# Reading a nanobody's interface with a LuxR-type domain

Our starting design is a 124-residue nanobody, set against an HTH luxR-type domain-containing protein from Alphaproteobacteria.

The target: MTAQFALDESAGLKGQGNSVAGCARWPINLYDVMTPRQLEIMLLLCEGMVNKQIAYELDVSIATIKVHIRNAITRLGAKNRTNAVAIVAANSAIFRNAAG

The starting nanobody: QVQLQESGGGLVQAGGSLKLSCTASGLTSNTKALGWFRQIARKKREFVASISLLNGRTNYLDSVKGRFIISRDDAKNTLYLQMNSLKPEDTAVYYCAANVMVVIGGLIEFEDYWGQGTQVTVSS

Nothing here has been assayed; the structures and all effects on binding come from a model. Numbering runs sequentially along each chain, without an antibody scheme.

The nanobody gathers framework and loop residues around the target's W26. CDR1 reaches the target's R75, CDR2 meets its D32, and CDR3 stretches along its I87, A90 and N91. Each mutant is compared with the best design so far, which we call the parent sequence.

## The base of CDR3

We begin with A98→I, at a binder alanine that only grazes the target's W26. When we examine predicted binding, the result is parity with the parent sequence. The model cannot place this mutant reliably, so we have no contacts to interpret.

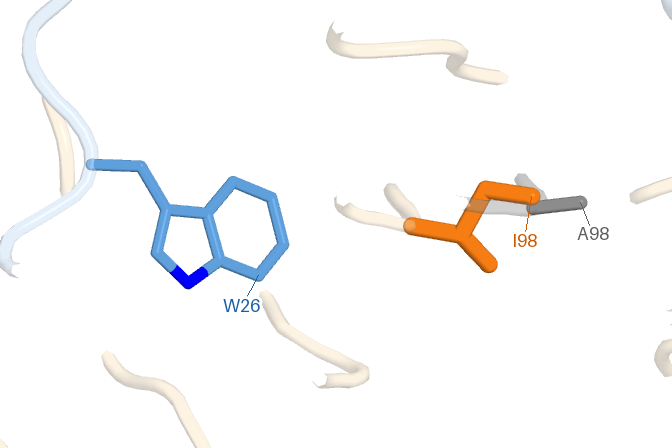
A98→I beside the target's W26, with the old side chain gray, the new one orange and target residues blue, as in every close-up. In every panel, a dashed line is a polar contact in that particular model; the text follows the consensus of the predictions, so the two can differ.

Next door, N99→V replaces an asparagine resting against the target's W26. The predicted effect on binding is neutral. Valine keeps that contact and adds the target's I28, while the binder's D112 stops packing against W26, so gains and losses may cancel.

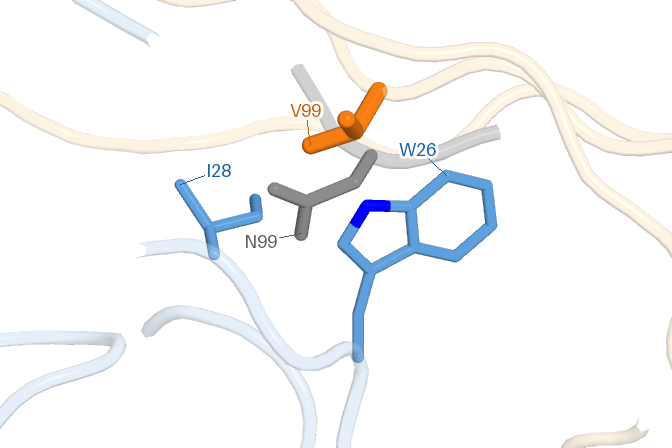
N99→V with the target's W26 and I28.

A98→Y puts an aromatic ring in place of the alanine at the edge of the target's W26. This substitution leaves modelled binding as it is. The pose shifts, yet tyrosine still only brushes W26, suggesting that extra bulk here finds little to hold.

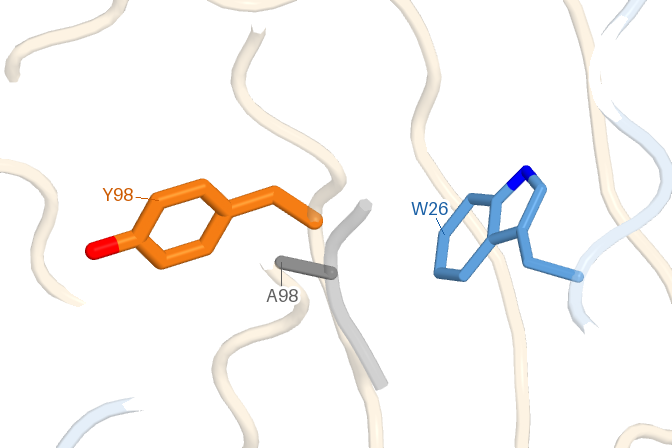
A98→Y with the target's W26.

## The tip of CDR3

The binder's G106 makes a backbone hydrogen bond to the target's N91. Once G106→L is introduced, the nanobody is predicted to bind more tightly. Leucine keeps the bond and lies against the target's A86 and A90, while the binder's Y113 picks up the target's K14. Alanines leave a shallow nonpolar patch on a helix, and leucine probably covers it as glycine cannot. This mutant becomes the parent sequence.

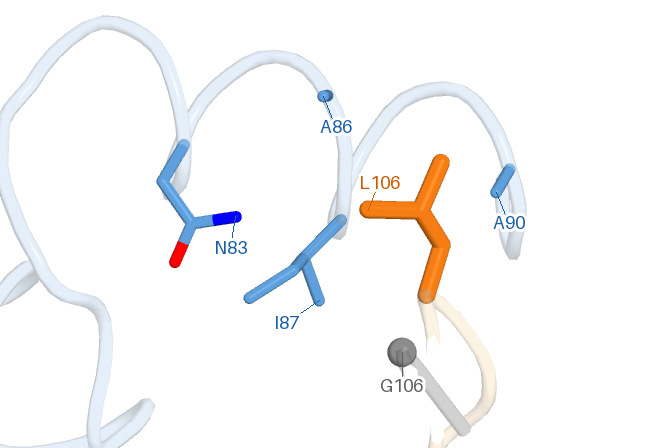
G106→L with the target's N83, A86, I87 and A90.

V103→Y enlarges a binder residue that touches the target's I87. According to the model, binding is essentially unaffected. Tyrosine retains I87 and hydrogen-bonds to the backbone of the target's L76, but the pose moves, and the binder's K32, F37 and L54 each lose a contact. That may offset the new bond. We keep valine.

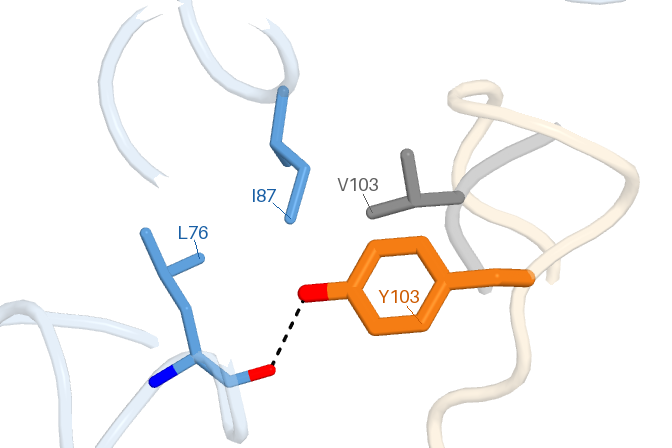
V103→Y with the target's L76 and I87.

## CDR1 and the target's R75

Now consider K32→I. The binder's lysine touches the target's V33 and R75 and hydrogen-bonds to the R75 backbone, which puts like charges close together. In predicted binding, the mutant shows a gain over the parent sequence.

Isoleucine settles against the target's I28 and D32, and the pose shifts. The binder's S29 and T31 gain backbone hydrogen bonds to R75, and its N55 bonds to the backbone of the target's Y31, although the contact with the target's K14 goes. Relieving the repulsion plausibly lets CDR1 seat better. We carry I32 forward with L106.

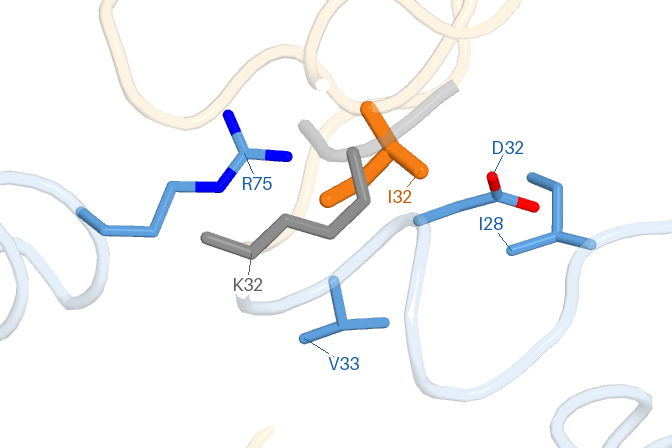
K32→I with the target's I28, D32, V33 and R75.

## Around the target's D32 and V33

In CDR2, L54→D replaces a leucine nestled among the target's D32, M34, T35 and R75. The computed effect on binding is negative. Aspartate only skims R75, and the binder's S29, T31 and N55 each lose a hydrogen bond. We have probably traded useful packing for an unwelcome negative charge near D32.

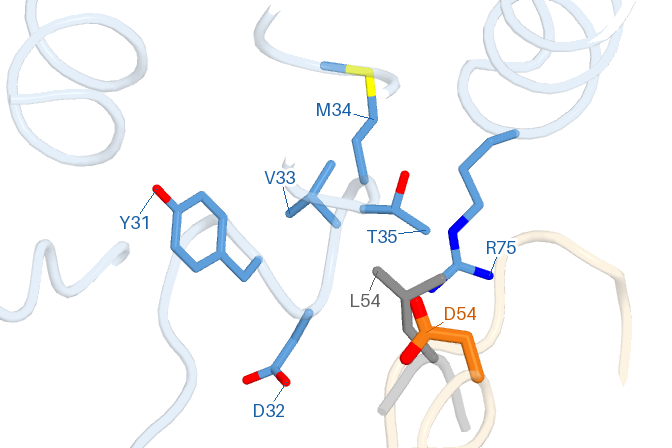
L54→D with the target's D32, M34, T35 and R75.

The binder's R57, also in CDR2, forms a salt bridge with the target's D32 and a hydrogen bond to the backbone of its P27. Substituting it, R57→H, weakens predicted binding. Histidine holds no lasting contact with the target, presumably because it is shorter and mostly uncharged.

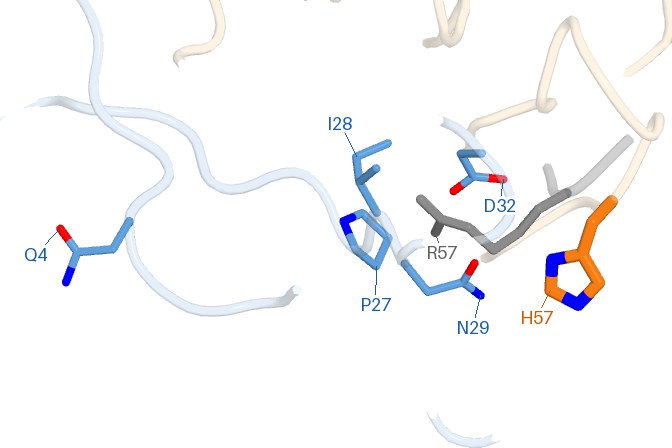
R57→H with the target's P27 and D32.

From CDR3, the binder's M101 fits against the target's V33, R75 and L76. With M101→K, the nanobody is expected to become a much weaker binder. Lysine still touches V33 and even hydrogen-bonds to the backbones of R75 and L76. Those bonds apparently cannot pay for lost packing and a positive charge in a largely greasy site beside an arginine.

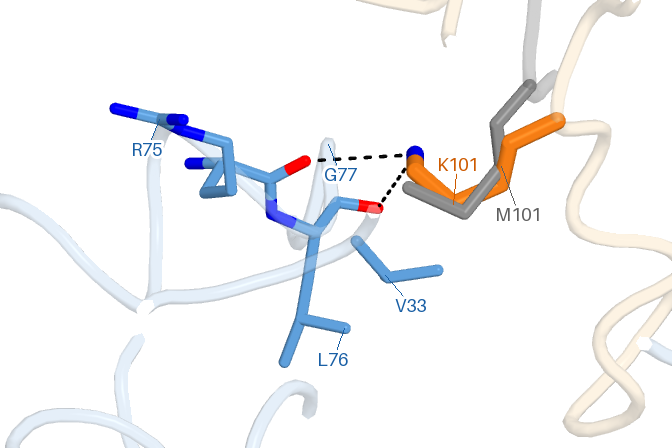
M101→K with the target's V33, R75 and L76.

R57→N offers a neutral amide in place of the arginine paired with the target's D32. The model has this decreasing binding. Like histidine, asparagine finds no stable partner, so both mutants point to the value of arginine's reach and charge. R57 stays.

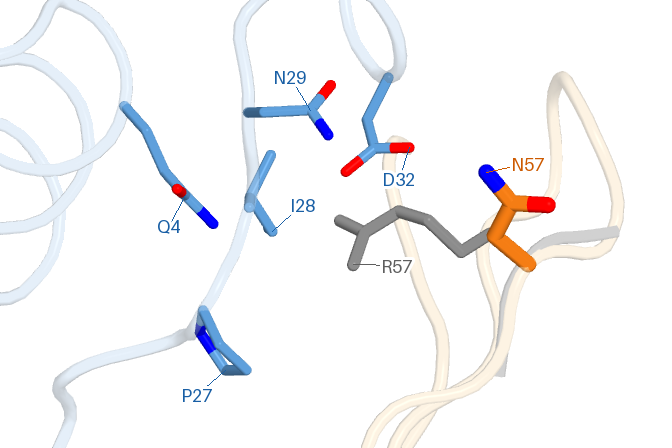
R57→N with the target's P27 and D32.

## The helix end at T74 to L76, and the patch at F95

In CDR1, N30→Q lengthens a side chain that hydrogen-bonds to the backbone of the target's R75. Against the parent sequence, the predicted result is a gain in binding. Glutamine bonds to the backbones of both T74 and R75 and leans on the target's L76, though the binder's S29 gives up its bond to T74. An extra methylene seems to bring the amide within better reach of this helix end. Q30 joins the parent sequence.

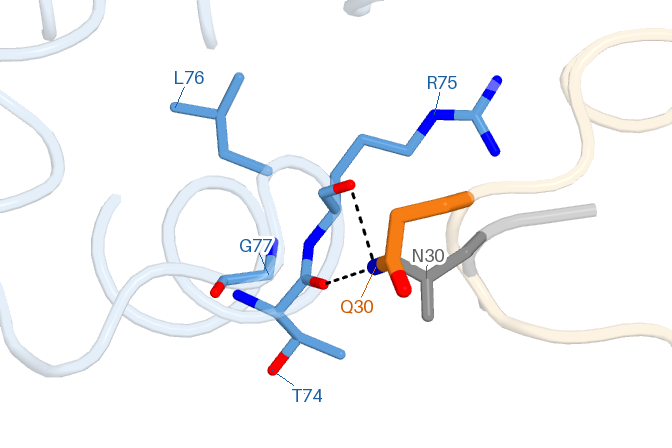
N30→Q with the target's T74, R75, L76 and G77.

Over in CDR3, I108→T changes an isoleucine that contacts the target's I87, N91 and F95, with a backbone hydrogen bond to N91. The predicted effect on binding is strongly negative. Threonine keeps that bond and adds another to N91, but loses I87 and F95. Covering those hydrophobic side chains appears to matter far more than the added bond.

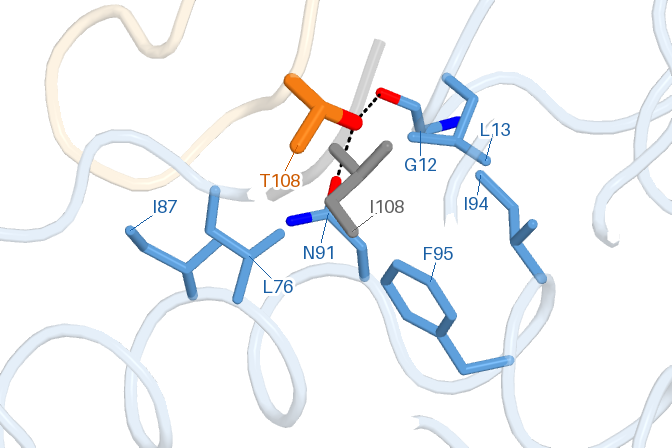
I108→T with the target's I87, N91 and F95.

Q30→R replaces the binder's glutamine, with its bonds to the target's T74 and R75 and its contact with L76. This substitution lowers computed binding. Arginine makes only glancing contact there, and the binder's T31 loses its bond to R75. Its size, or its charge near R75, may keep it from sitting where the amide does.

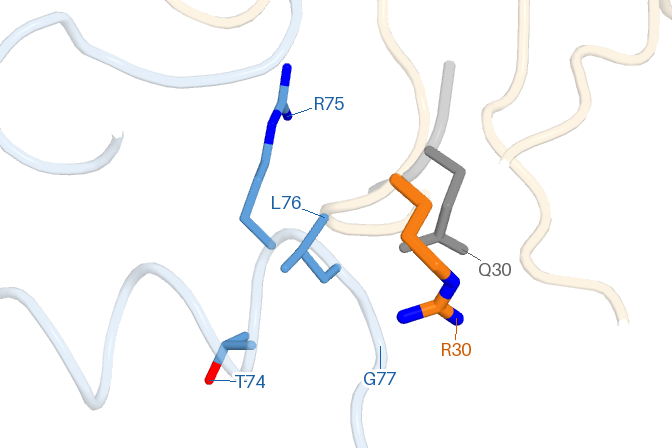
Q30→R with the target's T74, R75, L76 and G77.

## Along the edges of CDR2 and CDR3

The binder's N55 hydrogen-bonds to the target's D32 and to the backbone of its Y31. Once we introduce N55→F, the nanobody is modelled as a weaker binder. The ring gives up both bonds and lies against the target's T35 and P36, while the binder's L54 loses D32 and its T31 loses the bond to R75. Bulk here may unsettle the surrounding contacts.

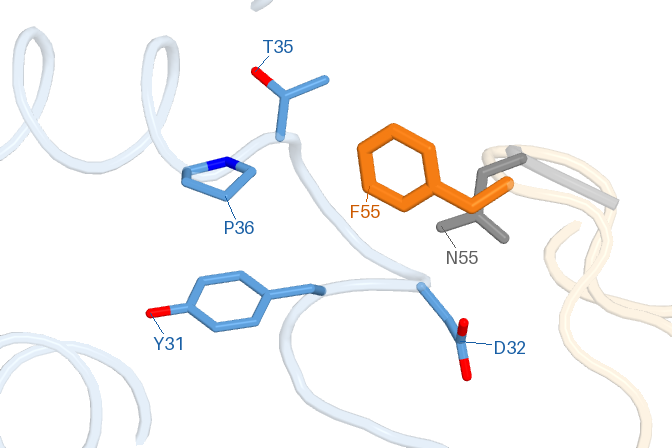
N55→F with the target's Y31, D32, T35 and P36.

N55→G removes that same side chain, bonded to the target's Y31 and D32, altogether. According to the model, binding is about unchanged. Glycine has no persistent target contact, so asparagine's bonds look dispensable, and phenylalanine's cost more likely comes from its size. We retain N55.

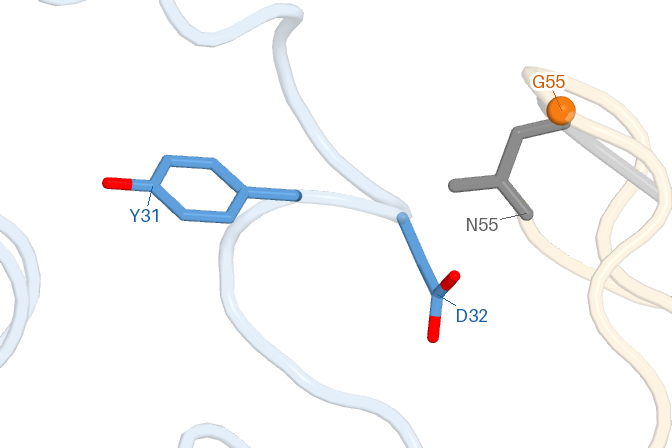
N55→G with the target's Y31 and D32.

In CDR3, L107→I reshapes a leucine that scarcely reaches the target's A90 and N91. Predicted binding comes out level with the parent sequence. Isoleucine is just as peripheral, which probably explains the tie, and a new contact between the binder's F110 and the target's L13 brings no clear benefit.

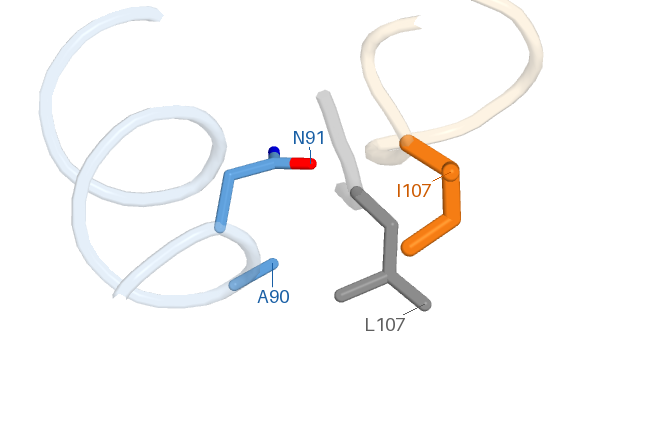
L107→I with the target's A90 and N91.

S52→T adds a methyl group to a CDR2 serine that touches and hydrogen-bonds to the target's D32. The modelled effect on binding is neutral. Threonine keeps the contact without the bond, perhaps affordable because the binder's N55 and R57 also engage D32. The parent sequence stands.

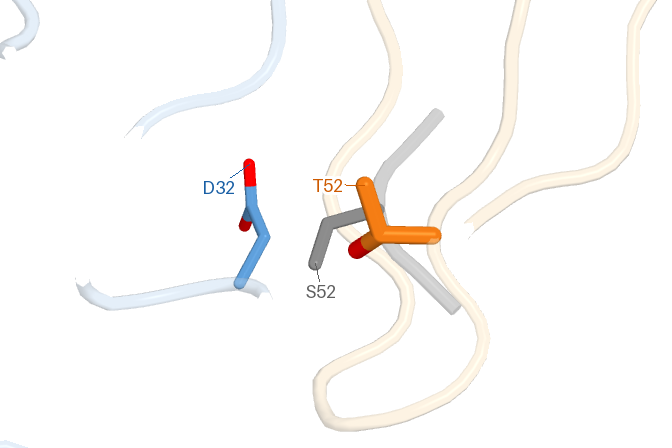
S52→T with the target's D32.

## CDR1 against the target's backbone

Q30→L puts a hydrocarbon in place of the binder's amide, which bonds to the target's T74 and R75 and touches L76. This substitution greatly weakens predicted binding. Leucine keeps L76 but can form neither bond. The binder's S29 regains its bond to T74, while its T31 and M101 lose their hold on R75. Taken together, the variants at position 30 suggest a need for a neutral hydrogen-bonding group of the right length.

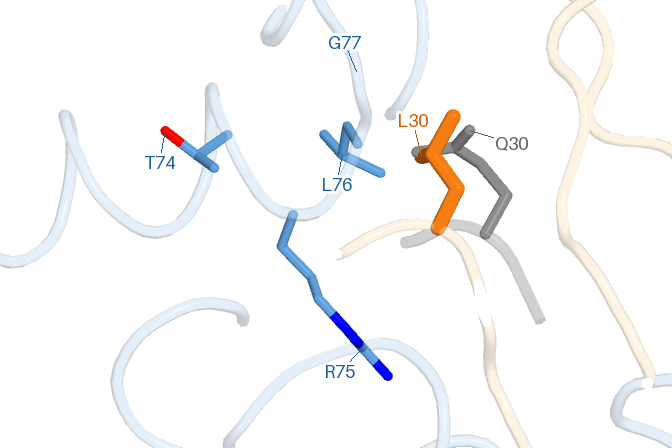
Q30→L with the target's T74, R75, L76 and G77.

## The assembled interface

The best design overall carries N30→Q + K32→I + G106→L. It is predicted to bind far better than the starting nanobody, with moderate confidence in the modelled interface.

Its sequence: QVQLQESGGGLVQAGGSLKLSCTASGLTSQTIALGWFRQIARKKREFVASISLLNGRTNYLDSVKGRFIISRDDAKNTLYLQMNSLKPEDTAVYYCAANVMVVIGLLIEFEDYWGQGTQVTVSS

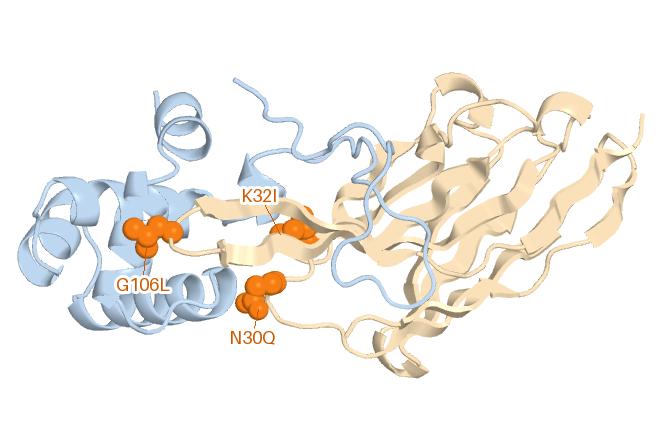
The whole final complex, with the target pale blue, the binder pale orange and the side chains that differ from the start as orange spheres.

So what does this target want? The predictions favor hydrophobic side chains at binder positions 106 and 108: leucine over the target's A86, I87 and A90, and isoleucine against its I87 and F95, both keeping backbone bonds to N91. They favor methionine at 101 and leucine at 54, on the surface around the target's V33 and R75. The target's W26 stays enclosed by binder residues including A33, F37 and D112, though these mutants do not test their importance.

Among polar contacts, the model prefers glutamine at binder position 30, facing the backbone of the target's T74 and R75, and arginine at 57, paired with its D32. At binder position 32, it prefers isoleucine to lysine. Positions 52, 98, 99, 103 and 107 tolerate the substitutions tried without clear gain.

The predictions argue against positive charge near the target's R75, negative charge near its D32, a bulky ring at binder position 55, and giving up hydrophobic packing for an extra hydrogen bond.